# An antibody Fv against a HicA family toxin

A histidine on a strand of the target, with a lysine and a proline nearby, is the landmark of this binding site. The target is a type II toxin-antitoxin system HicA family toxin from Micrococcales, and the binder is an antibody Fv.

Target sequence: MKEAKRGEVEKFLREQGYSVASDKGDHTKWSKPGARSIPLPRHNRISPGVLRSIEKVIGHLPEEWK

Starting design: VH: QVQLVQSGAEVKKPGSSVKVSCKASGGTFDMITISWVRQAPGQGLEWMGWIVTNGVFKNYAQKFQGRVIITADESSNTAYMELNSLKSEDTAVYYCAKITYFSDSGSRYSGTSAVGIWGQGTMVTVSS VL: DIVLTQTPLSLPVSLGDQASISCRSSQSLLDDDGNNYLHWYLQKPGQSPKLLIYKASNRASGVPDRFSGSGSGTDFTLKISRVEAEDLGVYFCSQILSIDDITFGAGTKLELK

Here is the predicted structure of the unmutated complex.
């Protein structure tokens, strides 16, 4: 698992039907009806650990992050 | 603001396990990230892993994979760190700390996430 | 792993002195957003660490203006313009390019001569 840029992860989340439910505090909270919310760190790089956790919620990731 | 209160000191034998608790109180507890860091006596700081308090988002430092288990209980606002197969070299103060967003004045996009709020520490002594 | 090397490891001072602490990183901490992901902490005796400076040069809330951070890329400096008794303790630099790979310098003990 590679790391990814926050903007790339945000683009992927939008493509999967997520939207920002909260953009304050320590995370940007991404939500989709019927799905577990995704806490995206307010950080330029999104770590492999966060990406693996997103994959557990969504079921897949872009191949270039693997 | 969020405060982190840890469980008390423990004395353990080699080969056993320890589980340290970290209760968050005050402020908003929704989806905060708790990092675990240890400090051996007279030594520097060593990151062990992190968890988001929803229990699903977590990761471990490579050095501790296979020995550390980090969990969270949303109902009690408590994170836990369990270290197995203890050795004398695991004698340290174990800290929980909140990953906190720090913004530059006047801009919500020019900040960073850093280790900000620390618990008081839990001394774990491993001796035969 | 990104290694942070602090110098000096011990810094004896008199109250009122200027103090300067160096942190060198094995890799650049300047990311493509123009930020340096290097932070400074103070750990007073018997206490947990507290954040002083984030992103190389920004003072955390409540930190006096006698503390300043500078540097970019691999070389960073923390300065204290006039050391007070409450400033004594161990100073750590830390890098967080990613929350999965947090590393710390070995520390610099600021102590009275």
């Amino acid at each position: 698992m590679k790391e990814a840029k926050r903007g790339e992860v945000e683009k992927f989340l939008r493509e999967q039907g997520y939207s920002v439910a909260s953009d304050k505090g320590d995370h940007t909270k991404w939500s989709k009806p019927g799905a577990r919310s995704i806490p995206l760190p307010r950080h330029n790089r999104i770590s492999p650990g966060v990406l693996r956790s997103i994959e557990k919620v969504i079921g897949h990731l872009p191949e270039e992050w693997k | 603001q969020v405060q982190l209160v840890q469980s008390g000191a423990e004395v353990k034998k080699p080969g056993s396990s320890v589980k340290v608790s970290c209760k968050a109180s005050g402020g908003t507890f929704d989806m905060i990230t708790i990092s675990w860091v240890r400090q051996a006596p007279g030594q520097g700081l060593e990151w062990m892993g992190w968890i988001v308090t929803n229990g699903v988002f977590k990761n471990y430092a490579q050095k501790f994979q296979g020995r550390v288990i980090i969990t969270a209980d949303e109902s009690s606002n408590t994170a836990y760190m369990e270290l197995n197969s203890l050795k004398s070299e695991d004698t340290a103060v174990y800290y929980c700390a909140k990953i906190t967003y720090f913004s530059d004045s006047g801009s919500r996009y020019s900040g960073t996430s850093a280790v900000g709020i620390w618990g008081q520490g839990t001394m774990v002594t491993v001796s035969s | 792993d990104i290694v942070l090397t602090q110098t000096p490891l011990s810094l004896p001072v008199s109250l009122g002195d200027q103090a300067s602490i160096s942190c060198r990183s094995s890799q650049s901490l300047l990311d493509d957003d123009g930020n340096n992901y290097l932070h400074w902490y103070l750990q007073k005796p018997g206490q947990s660490p507290k954040l002083l400076i984030y992103k190389a040069s920004n003072r955390a809330s409540g930190v006096p203006d006698r503390f300043s951070g500078s540097g970019s890329g691999t070389d960073f400096t923390l300065k204290i313009s006039r050391v007070e008794a409450e400033d004594l303790g161990v100073y750590f630099c830390s890098q967080i390019l990613s929350i999965d790979d947090i590393t710390f310098g070995a520390g610099t003990k600021l102590e009275l001569k």

Every structure here is computed, and each effect on binding comes from a calculation rather than an experiment. Numbering runs sequentially along each chain, not by an antibody scheme. Binder residues are marked VH or VL, and unmarked residues are the target's.

Initially, VH CDR-H1 meets that histidine, His27, along with Lys29 and Pro39. CDR-H2 covers the helix around Val50, CDR-H3 reaches Asp23, Asp26 and Arg42, and the VL loops approach His43 through Ser47.

## Asparagine in place of VL Tyr37

This candidate should bind more avidly than the starting design. The CDR-L1 tyrosine packs against His43, whereas asparagine makes no lasting contact. VH Tyr101 now meets His43, and VH Asn54 and VH Lys58 gain backbone hydrogen bonds to Arg36 and Ser53. Although other contacts disappear, removing the ring may let the Fv settle better. The mutation is carried forward.

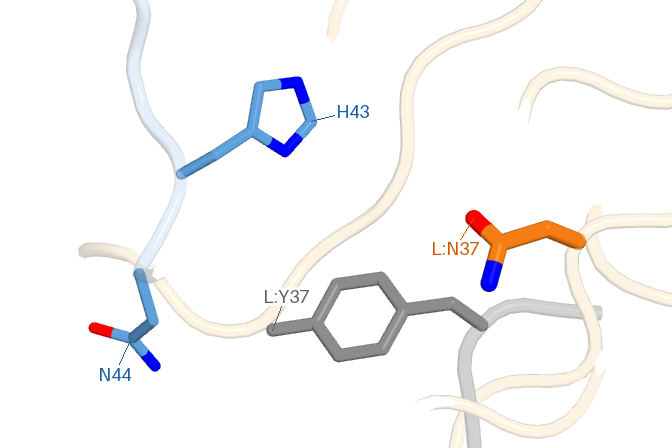
Asparagine in place of VL Tyr37 near His43 and Asn44, with the old side chain gray, the new one orange and target residues blue. In every panel, a dashed line is a polar contact in that particular model; the description keeps to bonds found in a majority of the models.

## Serine in place of VH Gly111

This mutation probably leaves binding about as tight as before. Both residues only graze His43 from CDR-H3. VH Ser110 gains backbone hydrogen bonds with Arg42 and Asn44, but VH Tyr101 and VH Asn54 lose theirs, an apparently even trade. Glycine stays.

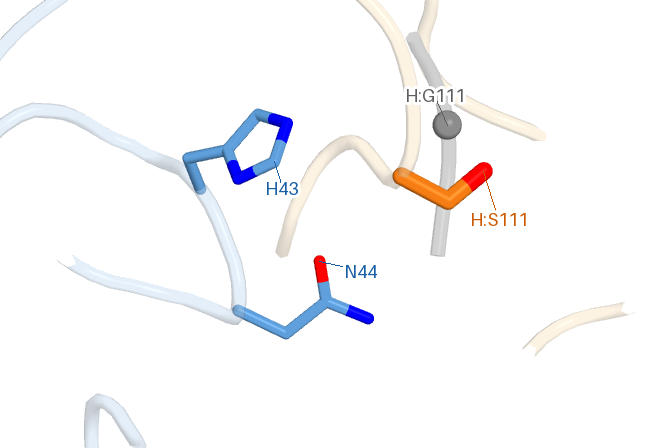
Serine in place of VH Gly111 near His43 and Asn44, with the old binder superimposed on the new pose.

## Arginine in place of VH Asp30, serine in place of VL Asp33

Given these mutations, the model expects diminished binding. VH Asp30 forms a salt bridge with Lys29, which the positively charged arginine cannot replace. The VL serine keeps a hydrogen bond to Asn44 but no longer packs there. Either loss could matter, and neither mutation is kept.

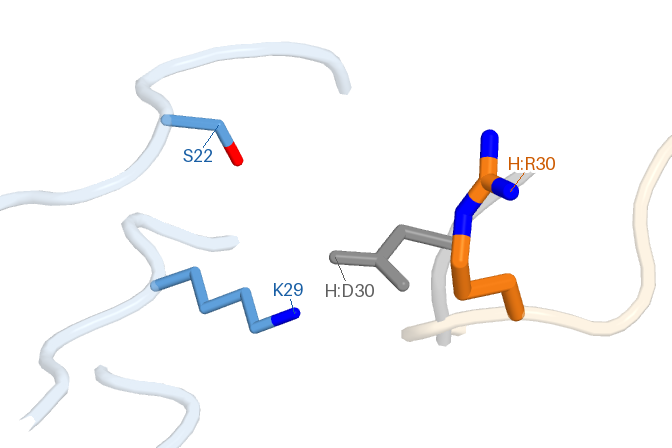
Arginine in place of VH Asp30, with Ser22 and Lys29.

## Lysine in place of VH Thr33, phenylalanine in place of VH Tyr109

The predicted result is a far worse binder. Lysine rests against His27 without the threonine's hydrogen bond. In CDR-H3, phenylalanine still lies against Arg6 and Arg42 but loses the hydrogen bond to Asp23 and the packing on His43. Both mutations remove a hydroxyl, a plausible reason for the decline, and the pair is dropped.

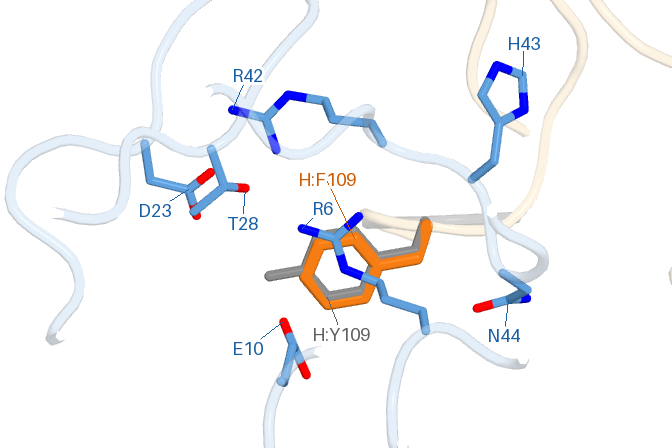
Phenylalanine in place of VH Tyr109, with Arg6, Glu10, Asp23, Arg42 and His43.

## Serine in place of VH Asn54, isoleucine in place of VH Tyr109

The computed consequence for complex formation is a loss. Serine gives up the backbone hydrogen bond to Arg36. Isoleucine only skims Arg6, Arg42, His43 and Asn44, perhaps because a short, branched chain cannot match the tyrosine's reach. Both are set aside.

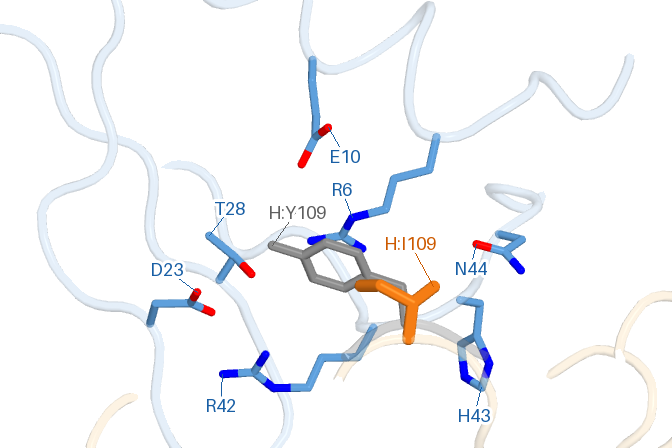
Isoleucine in place of VH Tyr109, with Arg6, Asp23, Arg42, His43 and Asn44.

## Arginine in place of VH Asn54, aspartate in place of VH Thr100

Predicted binding strength is lower than for the running best. Arginine loses the bond to Arg36 and brings positive charge near Lys29. Aspartate sets negative charge beside Asp26, which the threonine scarcely meets, and VH Tyr101 loses its backbone bond there. Repulsion at either site may be responsible. The running best stands.

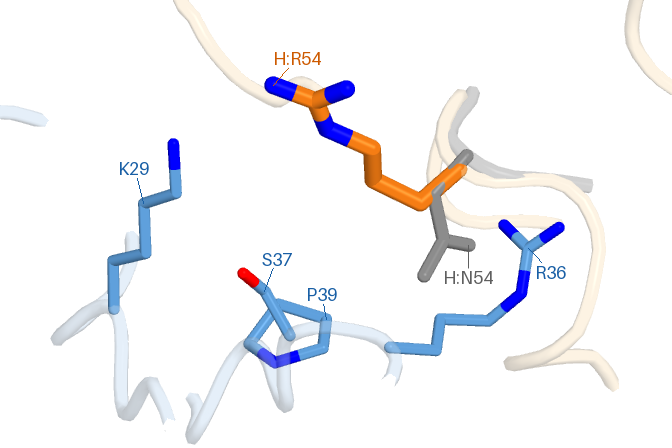
Arginine in place of VH Asn54, with Lys29, Arg36 and Pro39.

## Phenylalanine in place of VH Met31, serine in place of VH Thr33

This candidate should bind more avidly than the running best. Phenylalanine keeps the methionine's packing on Lys29 and Pro39 and adds His27, though a backbone bond to that histidine goes. Serine preserves the threonine's hydrogen bond to His27, and VH Asn54 now touches Pro39. A flat ring plausibly suits the histidine and proline rings, but the two mutations share the credit. Both are carried forward.

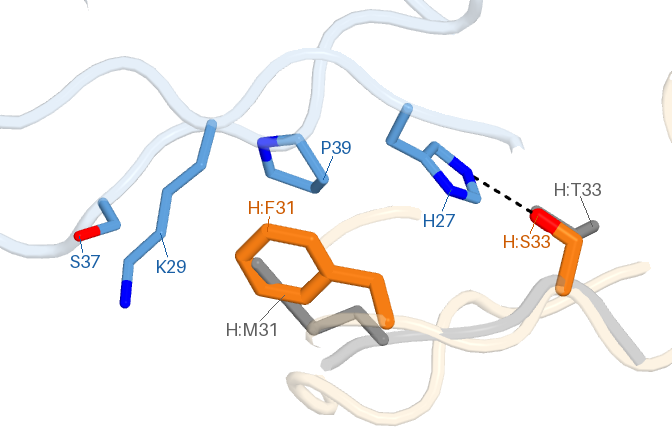
Phenylalanine in place of VH Met31 and serine in place of VH Thr33, with His27, Lys29 and Pro39.

## Tryptophan in place of VH Phe57, phenylalanine in place of VH Tyr101

These mutations probably leave the Fv binding much less tightly. VH Phe57 sits against Ile38, Pro39, Val50, Ser53 and Ile54, a largely hydrophobic patch. Tryptophan trades Val50 for Val57, and neighboring VH Lys58 loses its bond to Ser53, suggesting that the larger ring displaces CDR-H2. VH Phe101 retains the tyrosine's contacts. Neither mutation is kept.

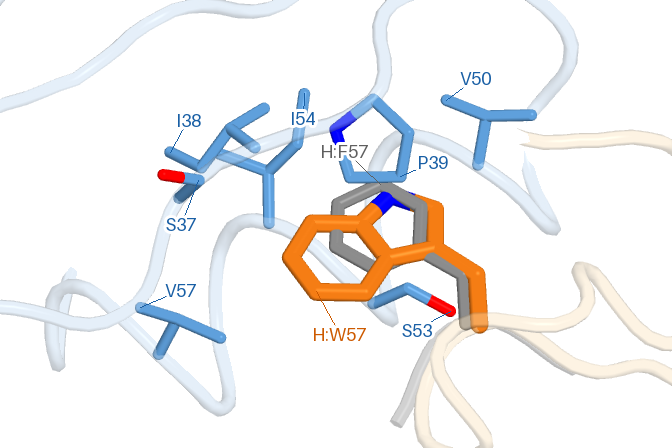
Tryptophan in place of VH Phe57, with Ile38, Pro39, Val50, Ser53, Ile54 and Val57.

## Aspartate in place of VH Phe57, leucine in place of VH Gly111

Here the model expects weaker binding. Aspartate finds a salt bridge with Arg36 but abandons Ile38, Val50 and Ile54, and the bond from VH Lys58 again disappears. Leucine adds packing on Asn44. The gains seem not to repay the lost hydrophobic cover, and the pair is dropped.

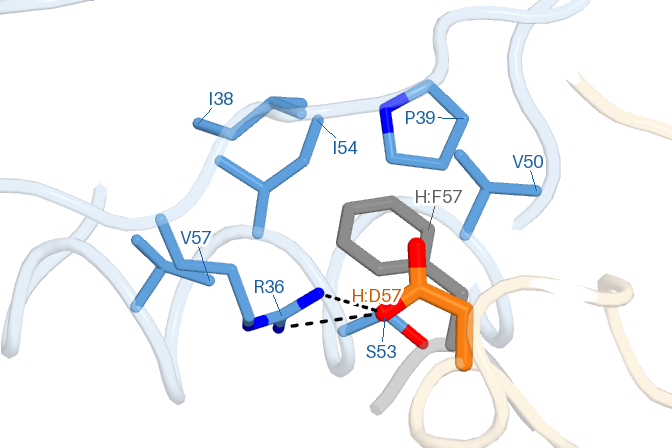
Aspartate in place of VH Phe57, with Arg36, Ile38, Val50 and Ile54.

## Tyrosine in place of VH Phe31, aspartate in place of VH Ser107

The prediction is essentially no change in binding. Tyrosine covers His27, Lys29 and Pro39 as phenylalanine does, so its hydroxyl appears tolerated. In CDR-H3, aspartate merely brushes Asn44, where serine has no stable contact. The running best stands.

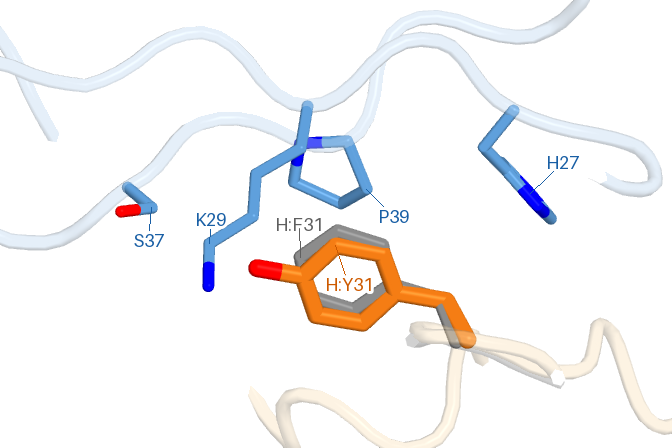
Tyrosine in place of VH Phe31, with His27, Lys29 and Pro39.

## Glycine in place of VH Asn54, tryptophan in place of VH Phe57

For complex formation, the computed outcome is a large loss. Glycine gives up the bond to Arg36 and the packing on Pro39. Tryptophan again exchanges Val50 for Val57 as VH Lys58 releases Ser53. The repetition casts suspicion on tryptophan, although it is never tested alone. Both are discarded.

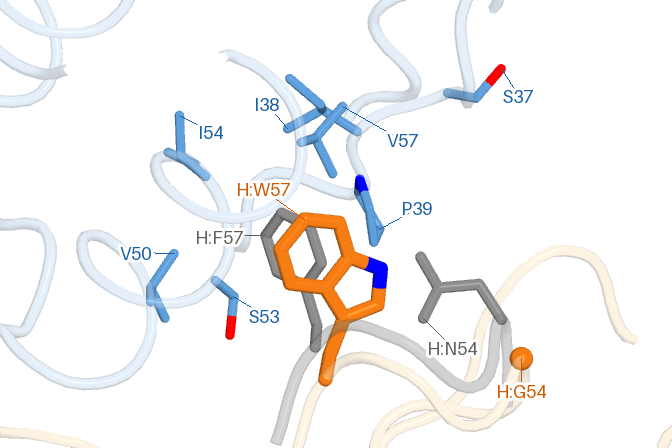
Glycine in place of VH Asn54 and tryptophan in place of VH Phe57, with Ile38, Pro39, Val50 and Val57.

## Glutamate in place of VL Asp32

Modelled binding strength seems level with the running best. Either acid forms a salt bridge from CDR-L1 to Arg45, and the longer glutamate also packs against it. Charge appears to matter more than length. Aspartate stays.

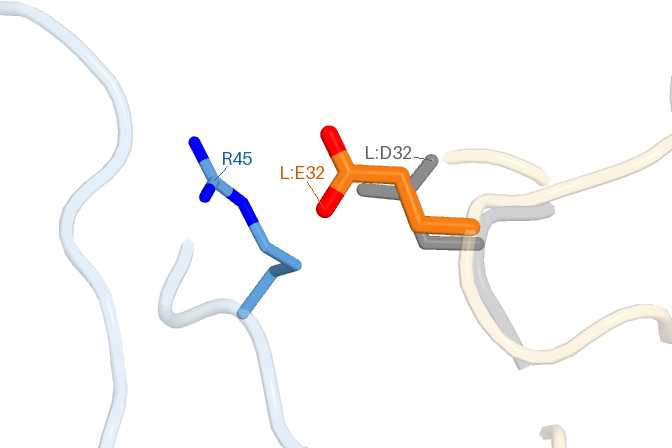
Glutamate in place of VL Asp32, beside Arg45.

## Valine in place of VH Ile32

This candidate should bind about as avidly as the running best. Both side chains hardly reach His27, so trimming a carbon presumably changes little at the interface. Isoleucine stays.

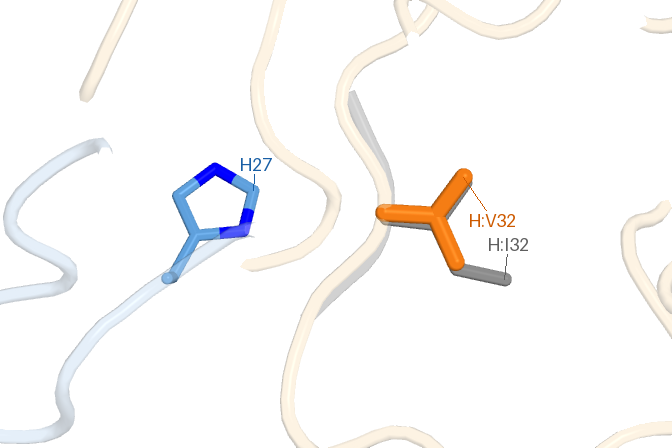
Valine in place of VH Ile32, near His27.

## Tryptophan in place of VH Phe29, serine in place of VH Gly111

Together, these probably leave the Fv binding more tightly. Tryptophan grazes Lys24 and Gly25, where phenylalanine has no lasting contact, and serine gains a backbone hydrogen bond to Arg45. VH Phe31 bonds to His27 through its backbone and VH Tyr109 bonds to Glu10, while hydrogen bonds to Asp26, Arg36 and Arg52 lapse. Serine alone is neutral in an earlier background, so the gain may need the tryptophan, though its faint contacts do not explain how. Both are carried forward.

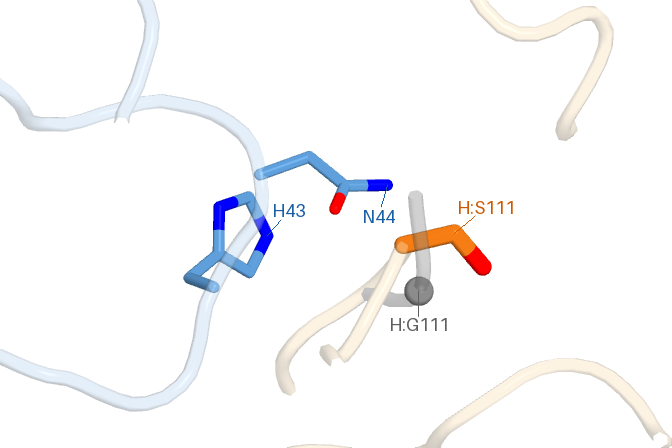
Serine in place of VH Gly111 near His43 and Asn44, with the old binder superimposed on the new pose.

## Glycine in place of VH Ser33, glycine in place of VL Ser98

Given this pair, the model expects sharply diminished binding. The VH glycine has no hydroxyl to offer His27, and VH Phe31 loses its backbone bond there too. In CDR-L3, glycine turns a glancing contact with Ser47 into a backbone hydrogen bond. The decline echoes the lysine candidate, again suggesting that His27 needs a hydroxyl partner. Both serines stay.

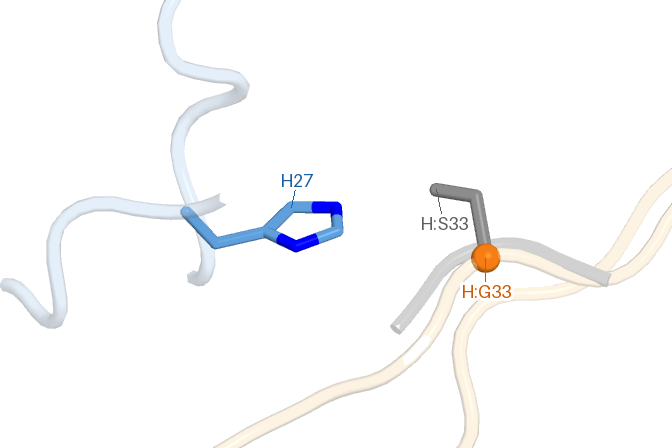
Glycine in place of VH Ser33, beside His27.

## Aspartate in place of VH Phe31, aspartate in place of VH Ser110

The prediction is a much worse binder. VH Asp31 keeps the backbone bond to His27 and contact with Pro39 but stops packing on His27 and Lys29. VH Asp110 loses the serine's backbone pairing with Arg42 and Asn44 and its packing on His43. Nearby positive charges apparently do not make acids suitable here, and both are dropped.

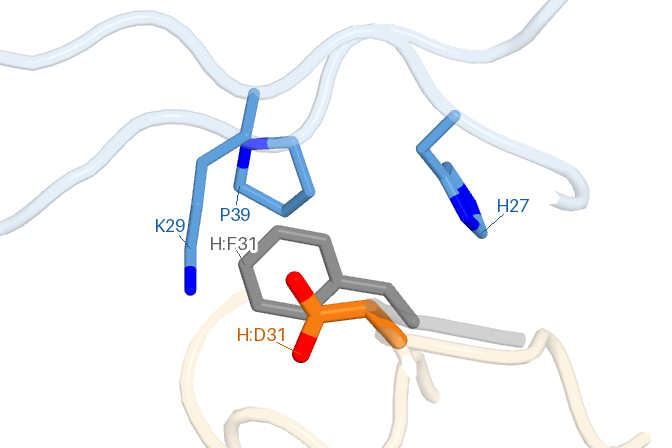
Aspartate in place of VH Phe31, with His27, Lys29 and Pro39.

## Isoleucine in place of VH Val56

The computed effect on complex formation is negligible. Both CDR-H2 residues lean on Arg36, and a new backbone bond from VH Ser111 to His43 brings no evident benefit. Valine stays.

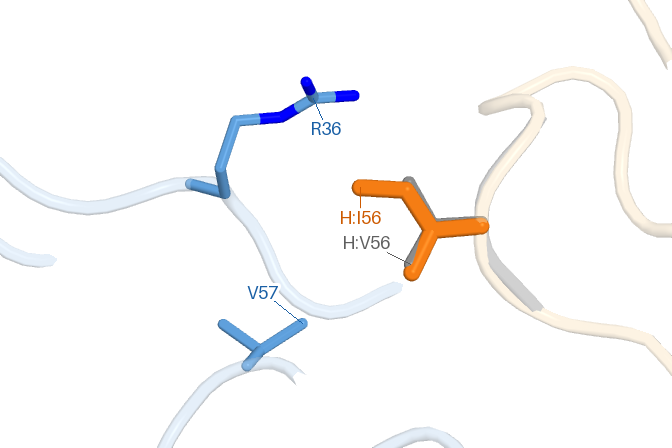
Isoleucine in place of VH Val56, with Arg36 and Val57.

## Glutamate in place of VH Gly55, glycine in place of VH Ser110

Predicted binding strength is far lower than for the running best. Glutamate adds only a faint contact with Arg36. VH Gly110 keeps the backbone pairing with Arg42 and Asn44 but loses the packing on His43. VH Phe31, VH Trp50 and VH Lys58 also lose contacts, while VH Asn54 gains some. Adding or removing glycine can reshape a loop, so either mutation could be responsible. Neither is kept.

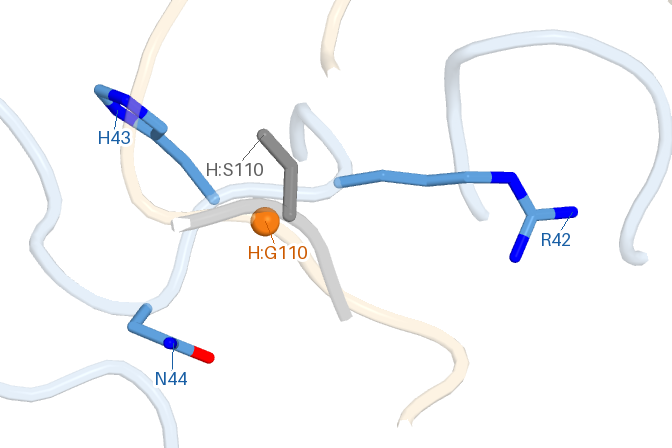
Glycine in place of VH Ser110, with Arg42, His43 and Asn44.

## What this target wants from a binder

The best design carries VL Asn37 with VH Trp29, VH Phe31, VH Ser33 and VH Ser111. It is predicted to bind far better than the start, with a confidently modelled interface.

Final design: VH: QVQLVQSGAEVKKPGSSVKVSCKASGGTWDFISISWVRQAPGQGLEWMGWIVTNGVFKNYAQKFQGRVIITADESSNTAYMELNSLKSEDTAVYYCAKITYFSDSGSRYSSTSAVGIWGQGTMVTVSS VL: DIVLTQTPLSLPVSLGDQASISCRSSQSLLDDDGNNNLHWYLQKPGQSPKLLIYKASNRASGVPDRFSGSGSGTDFTLKISRVEAEDLGVYFCSQILSIDDITFGAGTKLELK

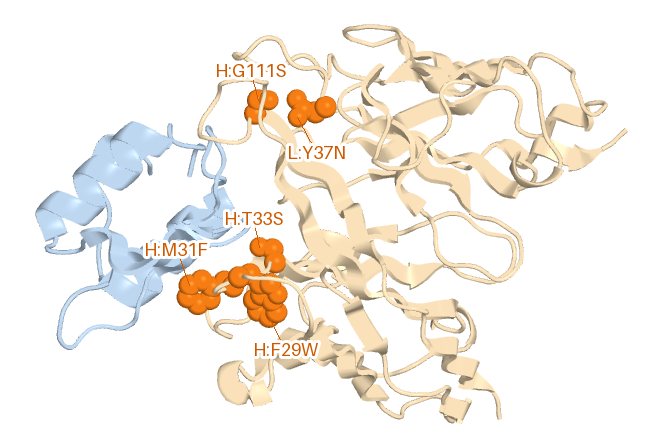
The final complex, with the target pale blue, the binder pale orange and side chains that differ from the start as orange spheres.

Most mutations come in pairs, so individual preferences remain inferences. Around His27, the predictions favor an aromatic ring at VH 31 and a small hydroxyl side chain at VH 33. The hydrophobic patch of Ile38, Pro39, Val50 and Ile54 suits phenylalanine at VH 57, with asparagine retained at VH 54. CDR-H3 fares best with VH Tyr109 against Arg6 and Arg42 and VH Ser110 along the His43 loop, while VL 37 does better as asparagine than as tyrosine. Charges stay complementary, with CDR-L1 acids facing Arg45, VH Lys98 facing Asp26 and VH Arg108 facing Asp23.

The predictions disfavor positive charge near Lys29, negative charge near Asp26, tryptophan or aspartate at VH 57, and aspartate or glycine at VH 110. Conservative swaps at VH 32, VH 56 and VL 32 are predicted to change little.